The target was the transcription antitermination protein NusB from Mycoplasma.

Target sequence: METSSSAIWKRRVSVVQVIYSELITDQDFSKIDLSDQRDNWIDFENKIFDNYLNNKHKYISLVESYLKSNWSLERLNTLCASILLEAISEFYVFKTPVKVLITESVKTAKNYCDENEYRIVNRVLEDFLKNEAVNT

Starting nanobody, numbered sequentially along the chain: EVQLVESGGGLVQPGGSLRLSCTTSTSLSSISLQGWYRQAPGKQRELVASILILNLKYYADSMKGRFTISRDNARNTVFLEMNNLTTEDTAVYYCNATRLRSLRRRRDYWGQGTQVTVSS

Computed backbone of the complex, before any changes:
């Protein structure tokens, strides 16, 4: 069994996985029974995912505002998009410290994405958290 | 182009078991979603089970507890373990793979199908 921080990282990855599934299936997961996929979730995962569902379009717009002007979420690697959406939602729910969010999200990106892709995750999160954490 | 080859179908008695295999022509690390579908005569094709690149698994409600999807990345193969089979499981079973990098770059591939027949 890994440390408690590693256990929390795995819980974030679980939320990333379900967000990813929603994006690639193009289904509205607010209207689908996900009890099997959420079976071992605690308050942490449930609040992050529910907040994402309630703010999906707002958070997609936020991610897009930090991309190049001719880019939309649909052009971004979908796993990177999912990592970013989880991180933004977690920030608004729990105010997770900036350094923790960036470190953990980049860790996920490094495990599953190529170098160019995890650098995008890092850049977008740095810019988002610099602007939004200061203003909240 | 991704090619999919199913195997493991055949004739089995009710209560029996079968293991279907789907071998892909490319590394599974490049495939975002794989699944098994089935089509019985006169019915529409329906999802049986799927597995995502991050190993998240989905099963149709009627298959839960009886069927298990799994993946062997070293052999580029996805499996469907089918247990406690009934005549209602008689169908052609199709392997499907989705290659996706971004939502704009999505391709779906289908195998030729393998027949599963459950009869006494």
């Amino acid at each position: 069994m890994e440390t408690s921080s590693s256990a929390i990282w795995k819980r974030r990855v679980s939320v990333v996985q379900v967000i990813y599934s929603e994006l690639i299936t193009d289904q509205d997961f607010s209207k689908i029974d996900l009890s099997d996929q959420r079976d071992n979730w605690i308050d942490f995962e449930n609040k992050i995912f529910d907040n994402y569902l309630n703010n999906k379009h707002k958070y997609i717009s936020l991610v897009e505002s930090y991309l190049k002007s001719n880019w939309s979420l649909e052009r971004l690697n979908t796993l990177c998009a999912s990592i970013l959406l989880e991180a933004i939602s977690e920030f608004y729910v729990f105010k997770t410290p900036v350094k923790v969010l960036i470190t953990e999200s980049v860790k996920t990106a490094k495990n599953y994405c190529d170098e160019n892709e995890y650098r995008i995750v890092n850049r977008v999160l740095e810019d988002f958290l610099k602007n939004e954490a200061v203003n909240t | 182009e991704v090619q999919l080859v199913e195997s493991g179908g055949g004739l089995v008695q009710p209560g029996g078991s079968l293991r279907l295999s789907c071998t892909t022509s490319t590394s599974l690390s490049s495939i975002s979603l794989q699944g098994w579908y089935r089509q019985a005569p006169g019915k529409q094709r329906e999802l049986v089970a799927s597995i995502l690149i991050l190993n998240l698994k989905y099963y149709a409600d009627s298959m839960k507890g009886r069927f298990t999807i799994s993946r062997d990345n070293a052999r580029n193969t996805v499996f469907l373990e089918m247990n406690n089979l009934t005549t209602e499981d008689t169908a052609v079973y199709y392997c499907n793979a989705t290659r996706l990098r971004s939502l704009r770059r999505r391709r779906d591939y289908w195998g030729q199908g393998t027949q599963v027949t459950v009869s006494s």

All structures and binding outcomes described here were predicted by computation rather than measured.

The first mutant changed Ser102 to Gly in the nanobody's CDR3, where the serine hydrogen-bonded to the backbone of target Glu74 and rested against Arg75. Computed binding went down sharply, and no reliable pose emerged. Glycine probably both gave up those contacts and loosened the loop.

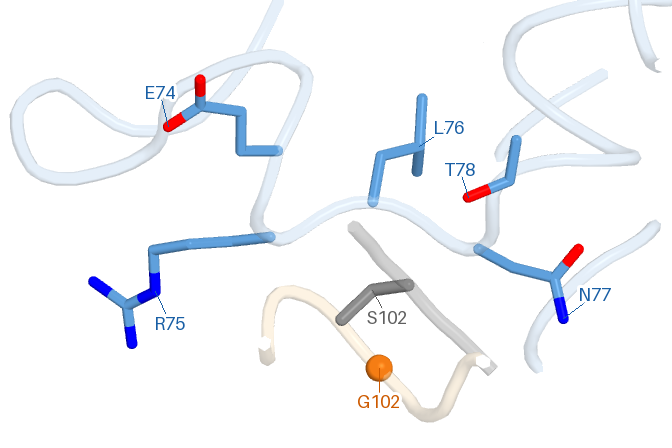
Ser102 to Gly, overlaid on the earlier pose near Glu74 and Arg75, with the old side chain gray, the new orange and target residues blue. Each close-up shows one of several predicted models, with close polar atoms joined by dashes; the discussion ignores those that don't recur across predictions.

The next mutant combined Ser102 to Gly with two CDR2 mutations, Leu52 to Val and Ile53 to Leu. Leu52 had packed against target Tyr20, Ser21 and Ile24, while Ile53 only grazed Tyr20. It was predicted to bind worse than the incumbent, still the starting design, and its placement was uncertain. The glycine alone could account for the loss.

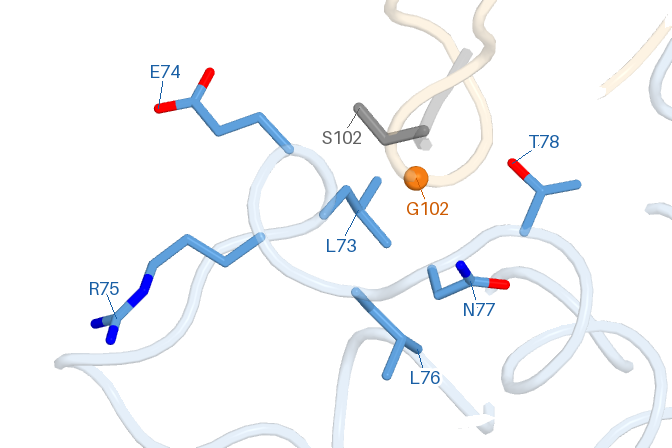
Ser102 to Gly beside target Glu74, Arg75 and Leu76.

Ser32 to Val, Ser102 to His and Leu103 to Gln were then tried together. Ser32, in CDR1, had skimmed target Tyr20; Leu103 had packed against Ile24 and Glu74 and made backbone hydrogen bonds to Glu74 and Thr78. The result was a large predicted loss, with no trustworthy pose. A polar glutamine may have suited Ile24 poorly, but no single mutation could be blamed.

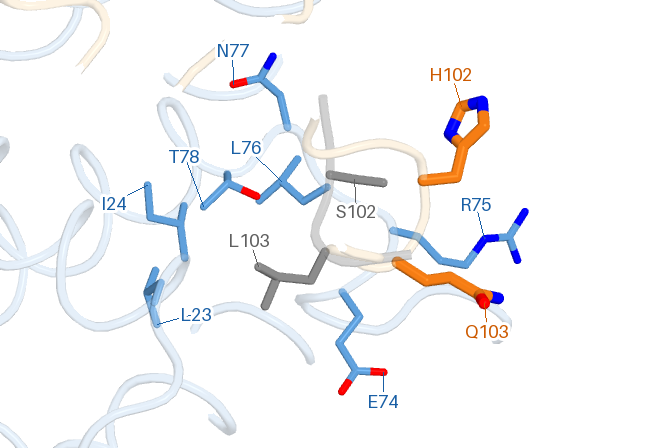
Leu103 to Gln and Ser102 to His, overlaid on the earlier pose near target Ile24, Glu74 and Thr78.

Ser32 to Phe, made alone, replaced the same lightly contacting serine near target Tyr20. It was predicted to be severely damaging, and the complex could not be modelled with confidence. There may have been no room for a ring.

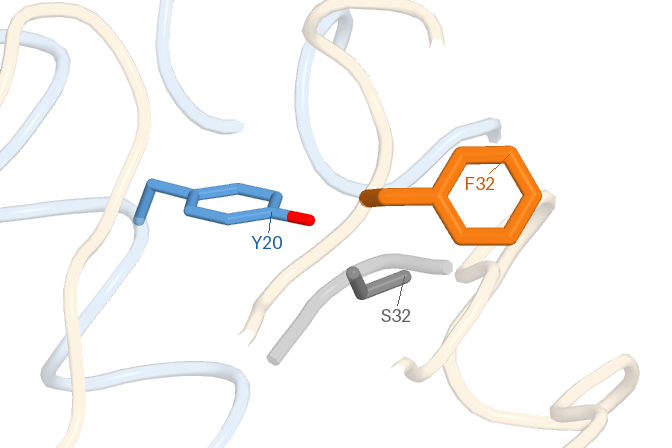
Ser32 to Phe beside target Tyr20.

Arg104 to Glu reversed a charge in CDR3. The arginine had made a backbone hydrogen bond with target Glu74 and lain against Glu74 and the like-charged Arg75. The mutation was predicted to be tolerated, with binding about unchanged, and was not kept. Glutamate preserved those contacts and added a salt bridge to Arg75, which suggested that charge mattered little here.

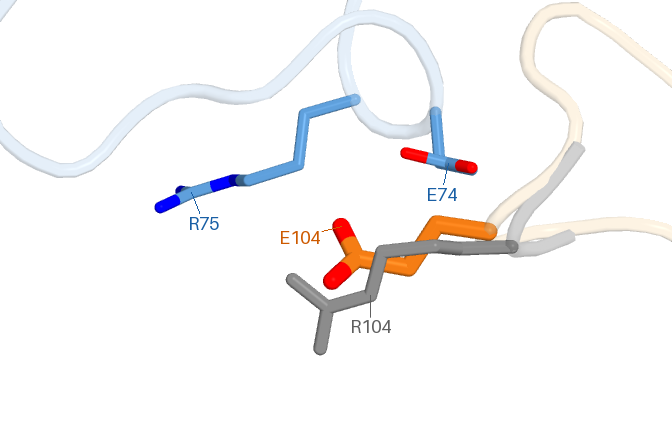
Arg104 to Glu beside target Glu74 and Arg75.

Leu33 to Asn altered a CDR1 residue that just brushed target Ile24. This was expected to reduce affinity, and it left the pose unresolved. So faint a contact hardly explained the loss; the leucine may also have supported the nanobody's own loops.

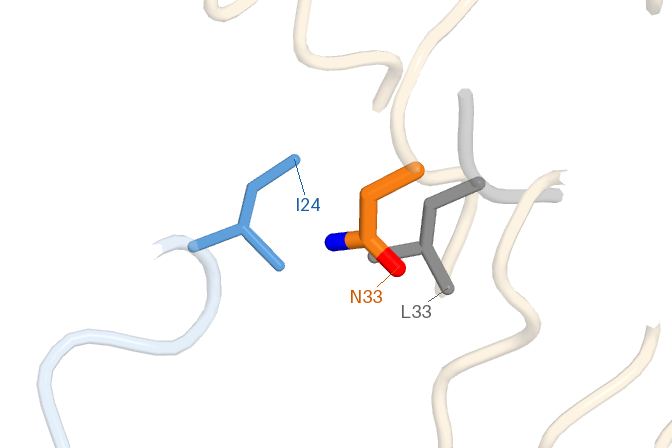
Leu33 to Asn near target Ile24.

Ser102 to Tyr put an aromatic ring where the serine had met target Glu74 and Arg75. The mutant was predicted to bind far worse and had no dependable pose. Taken with the glycine result, this suggested that the site needed a side chain, but not a bulky one.

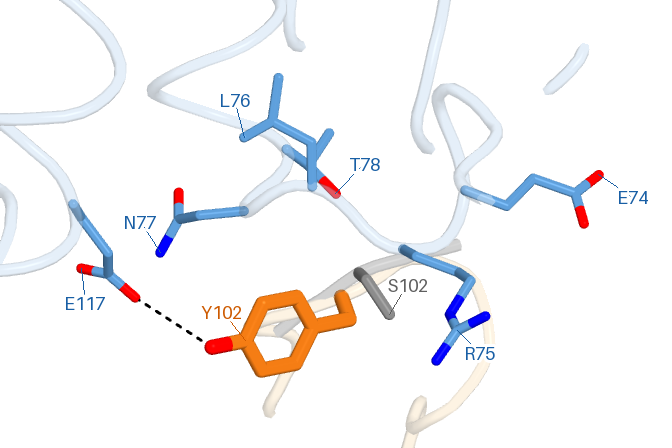
Ser102 to Tyr near target Glu74, Arg75 and Thr78.

Leu54 to Phe enlarged a CDR2 residue that packed against target Gln17 and Tyr112. Computed binding went up, and this mutant became the incumbent. Phenylalanine kept those partners and also reached Tyr20 and Leu79, although the nanobody's Leu100 lost touch with Thr78. The ring probably filled a largely hydrophobic recess more completely.

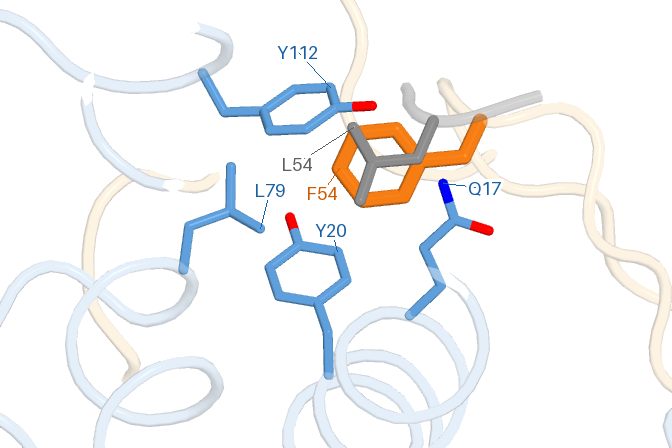
Leu54 to Phe among target Gln17, Tyr20, Leu79 and Tyr112.

On that background, Arg104 to Pro replaced the residue lying along target Glu74 and Arg75. It was predicted to be damaging. Proline still touched Glu74 but, having no amide hydrogen, lost the backbone bond to it. The nanobody's Leu103 also lost its backbone bonds to Glu74 and Thr78, and Ser102 left Arg75, so the main chain appeared to be what counted here.

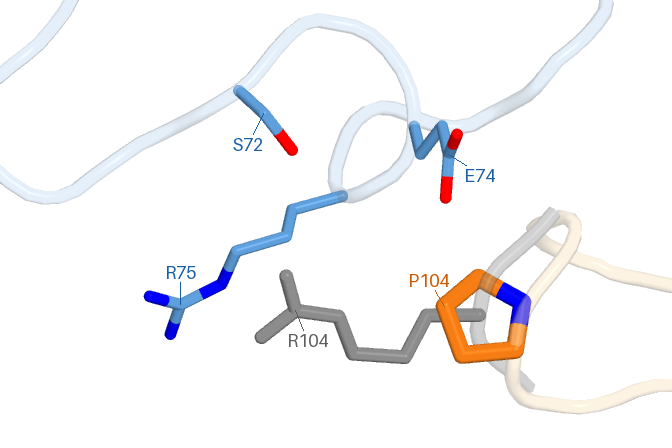
Arg104 to Pro near target Ser72, Glu74 and Arg75.

Leu103 to Thr shortened a side chain that now packed against target Ile24, Glu74 and Thr78. A predicted loss followed. Threonine retained the backbone hydrogen bonds but none of the packing, implying that leucine's hydrophobic reach contributed in its own right.

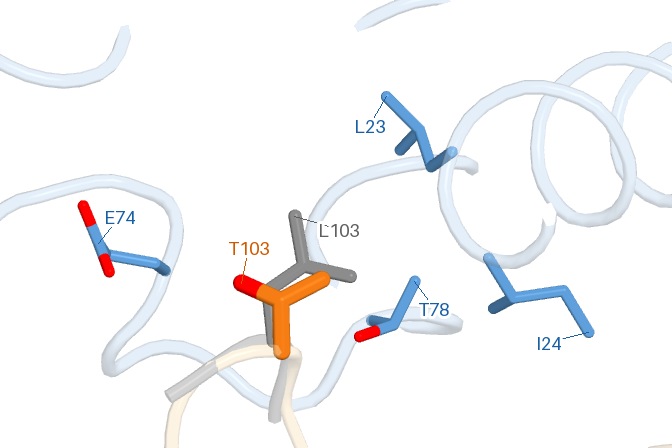
Leu103 to Thr near target Leu23, Ile24, Glu74 and Thr78.

Tyr58 to Leu, Ser102 to Thr and Arg104 to Ala came as a set. In the incumbent, Tyr58 of CDR2 leaned on target Phe29, while Ser102 and Arg104 both engaged Glu74 and Arg75. The mutant was predicted to bind better, and all three mutations were carried forward.

Leu58 touched target Thr25 as well as Phe29. Thr102 gave up the hydrogen bond to Glu74 but packed against Arg75 and Leu76. Ala104 kept the backbone bond to Glu74 without placing a positive charge beside Arg75, and the nanobody's Arg101 gained another hydrogen bond to Thr78. Closer packing may have helped, but the credit could not be divided.

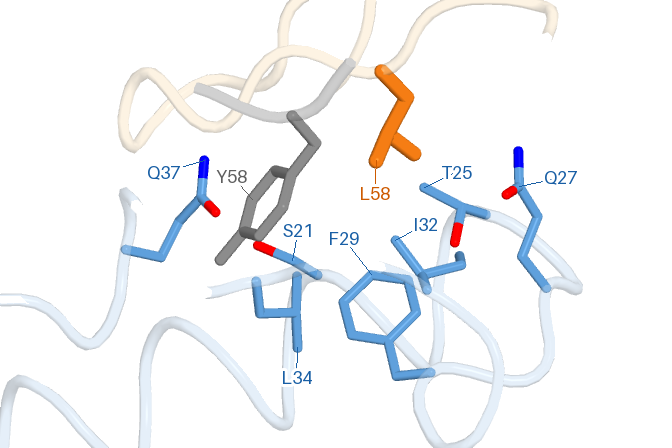
Tyr58 to Leu near target Thr25, Gln27 and Phe29.

Another mutant joined Phe54 to Leu, Leu56 to Asn and Arg101 to Lys. Phe54 had occupied the recess by target Tyr20 and Leu79, and Leu56 had packed against Ser21, Phe29 and Gln37. Arg101 had hydrogen-bonded to Thr78 and formed salt bridges with Asp114 and Glu117. Computed binding went down.

Leu54 no longer reached target Tyr20, and Asn56 left Phe29 while hydrogen-bonding to Ser21 and the Gln17 backbone. Lys101 kept the salt bridges but bonded less fully to Thr78. Undoing the earlier gain at position 54 was a plausible cause, though the other mutations may have contributed.

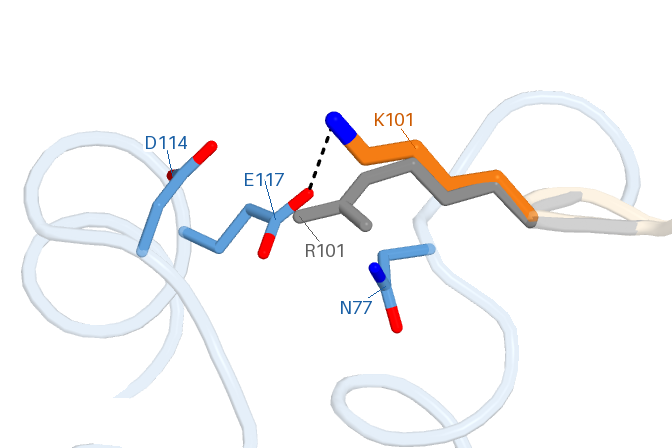
Arg101 to Lys near target Asn77, Asp114 and Glu117.

Leu58 to Val trimmed the residue resting on target Thr25 and Phe29. It was expected to reduce affinity. Valine lost both partners and touched Ile32 instead, while the nanobody's framework Lys64 came against Asp33. The shorter branch apparently could not cover the same patch.

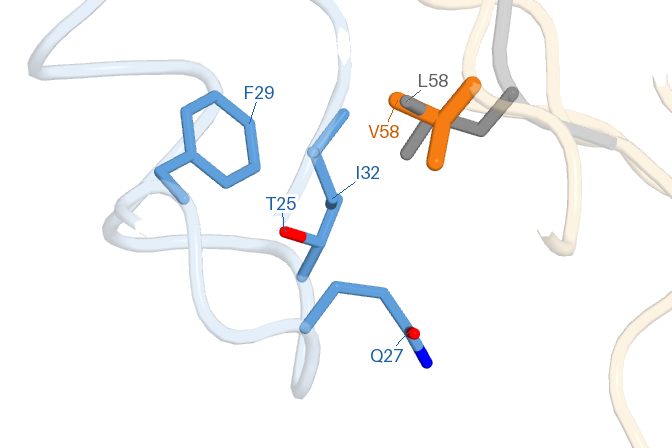
Leu58 to Val near target Thr25, Phe29 and Ile32.

Arg101 to Pro removed the side chain paired with target Asp114 and Glu117, at a position also bonded to Thr78. This mutant was predicted to bind worse. Proline kept a main-chain bond with Thr78 but lost the rest, including the salt bridges. The acidic pair probably favored a positive partner, though proline's rigidity could also have mattered.

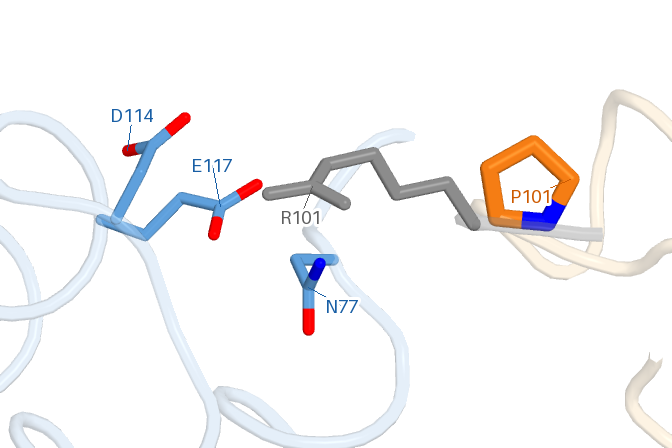
Arg101 to Pro near target Asn77, Asp114 and Glu117.

Thr102 to His exchanged the residue packed against target Arg75 and Leu76. The outcome was a predicted loss. Histidine stayed on Arg75 and restored the hydrogen bond to the Glu74 backbone, but lost Leu76. A compact fit seemed to matter more than that bond.

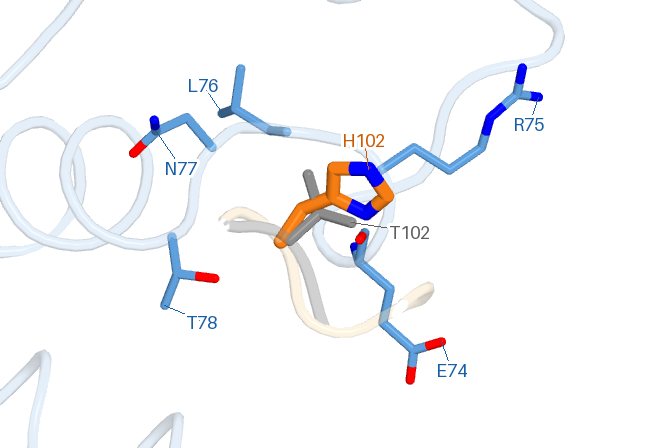
Thr102 to His beside target Glu74, Arg75 and Leu76.

Phe54 to Gln put a polar chain in place of the ring that contacted target Gln17, Tyr20, Leu79 and Tyr112. Computed binding fell. Glutamine touched only Gln17, presumably leaving the hydrophobic part of the recess unfilled.

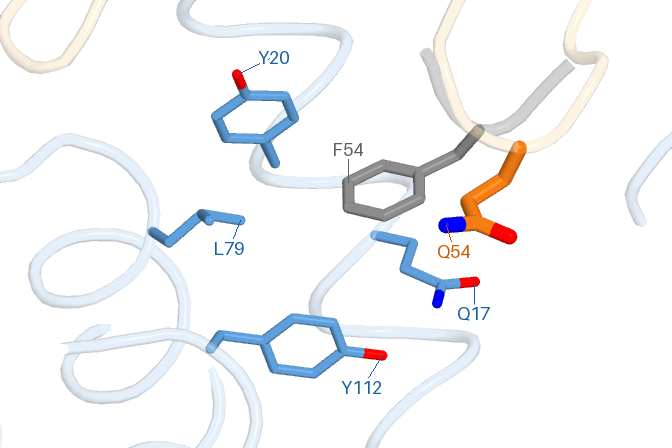
Phe54 to Gln among target Gln17, Tyr20, Leu79 and Tyr112.

Arg106 to Glu changed a CDR3 residue that hydrogen-bonded to the backbone of target Ile24. It was predicted to be damaging. Glutamate found no lasting contact, probably because it could not donate a hydrogen bond to a carbonyl oxygen. New contacts elsewhere, from the nanobody's Leu33 to Ile24 and Thr102 to Glu74, did not compensate.

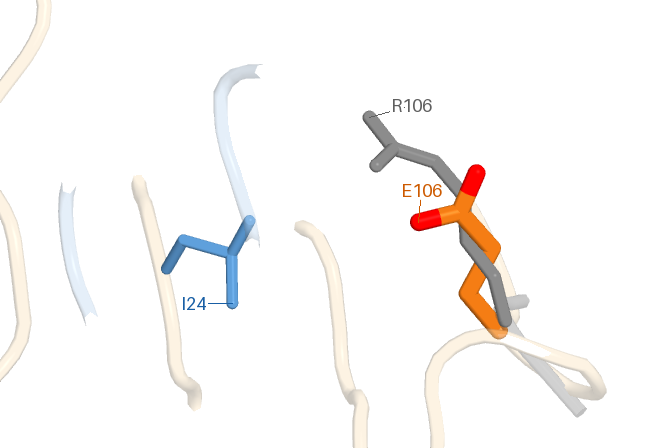
Arg106 to Glu near target Ile24.

Leu52 to Asp introduced a charge where leucine had packed against target Ser21, Ile24 and Thr25. It was predicted to be advantageous and was kept. Aspartate traded that packing for a hydrogen bond to Ser21. The nanobody's Leu33 settled against Ile24, while Ser32 lost a hydrogen bond to Tyr20. The carboxylate probably suited the serine hydroxyl, with Leu33 taking over some hydrophobic cover.

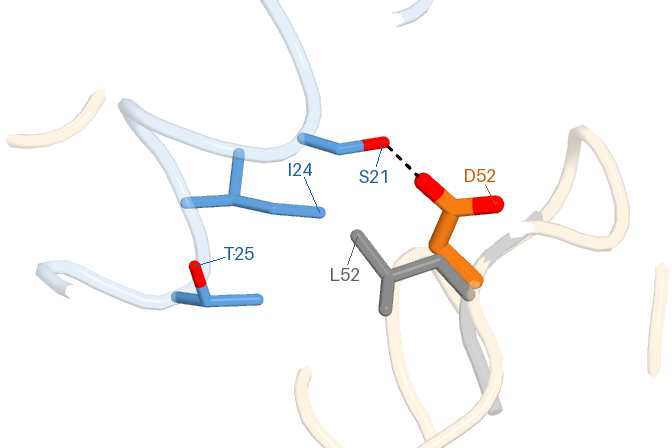
Leu52 to Asp near target Ser21, Ile24 and Thr25.

That mutant was the best design overall, carrying Leu52 to Asp, Leu54 to Phe, Tyr58 to Leu, Ser102 to Thr and Arg104 to Ala. It was predicted to bind far better than the starting nanobody, with a confidently modelled interface.

Final sequence: EVQLVESGGGLVQPGGSLRLSCTTSTSLSSISLQGWYRQAPGKQRELVASIDIFNLKLYADSMKGRFTISRDNARNTVFLEMNNLTTEDTAVYYCNATRLRTLARRRDYWGQGTQVTVSS

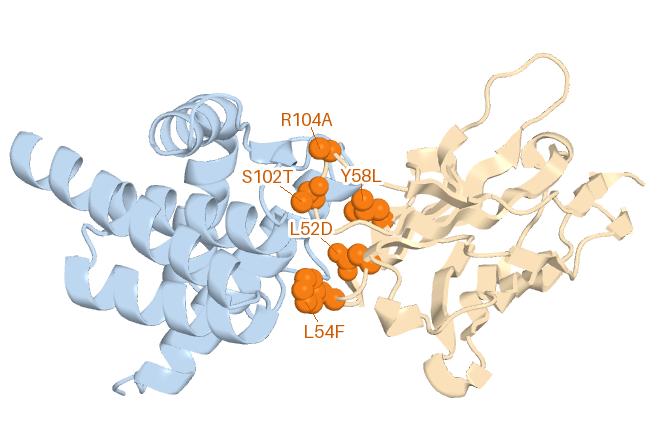
The final complex, with the target pale blue, the nanobody pale orange and the side chains that differ from the start as orange spheres.

The predictions favored a binder whose CDR3 main chain could hydrogen-bond to target Glu74 and Thr78. Within that loop, they favored a positive residue at 101 facing Asp114 and Glu117, a small serine or threonine at 102 by Arg75, leucine at 103 against Ile24, and arginine at 106 for the Ile24 backbone. Position 104 accepted either charge, and alanine as part of a combination.

Outside CDR3, they favored phenylalanine at binder position 54 among target Gln17, Tyr20, Leu79 and Tyr112, aspartate at 52 for Ser21, and leucine at 58 over Thr25 and Phe29 and at 33 beside Ile24. They argued against proline at 101 or 104, glycine or rings at 102, phenylalanine at 32, valine at 58, glutamate at 106, and polar replacements at 33, 54 or 103.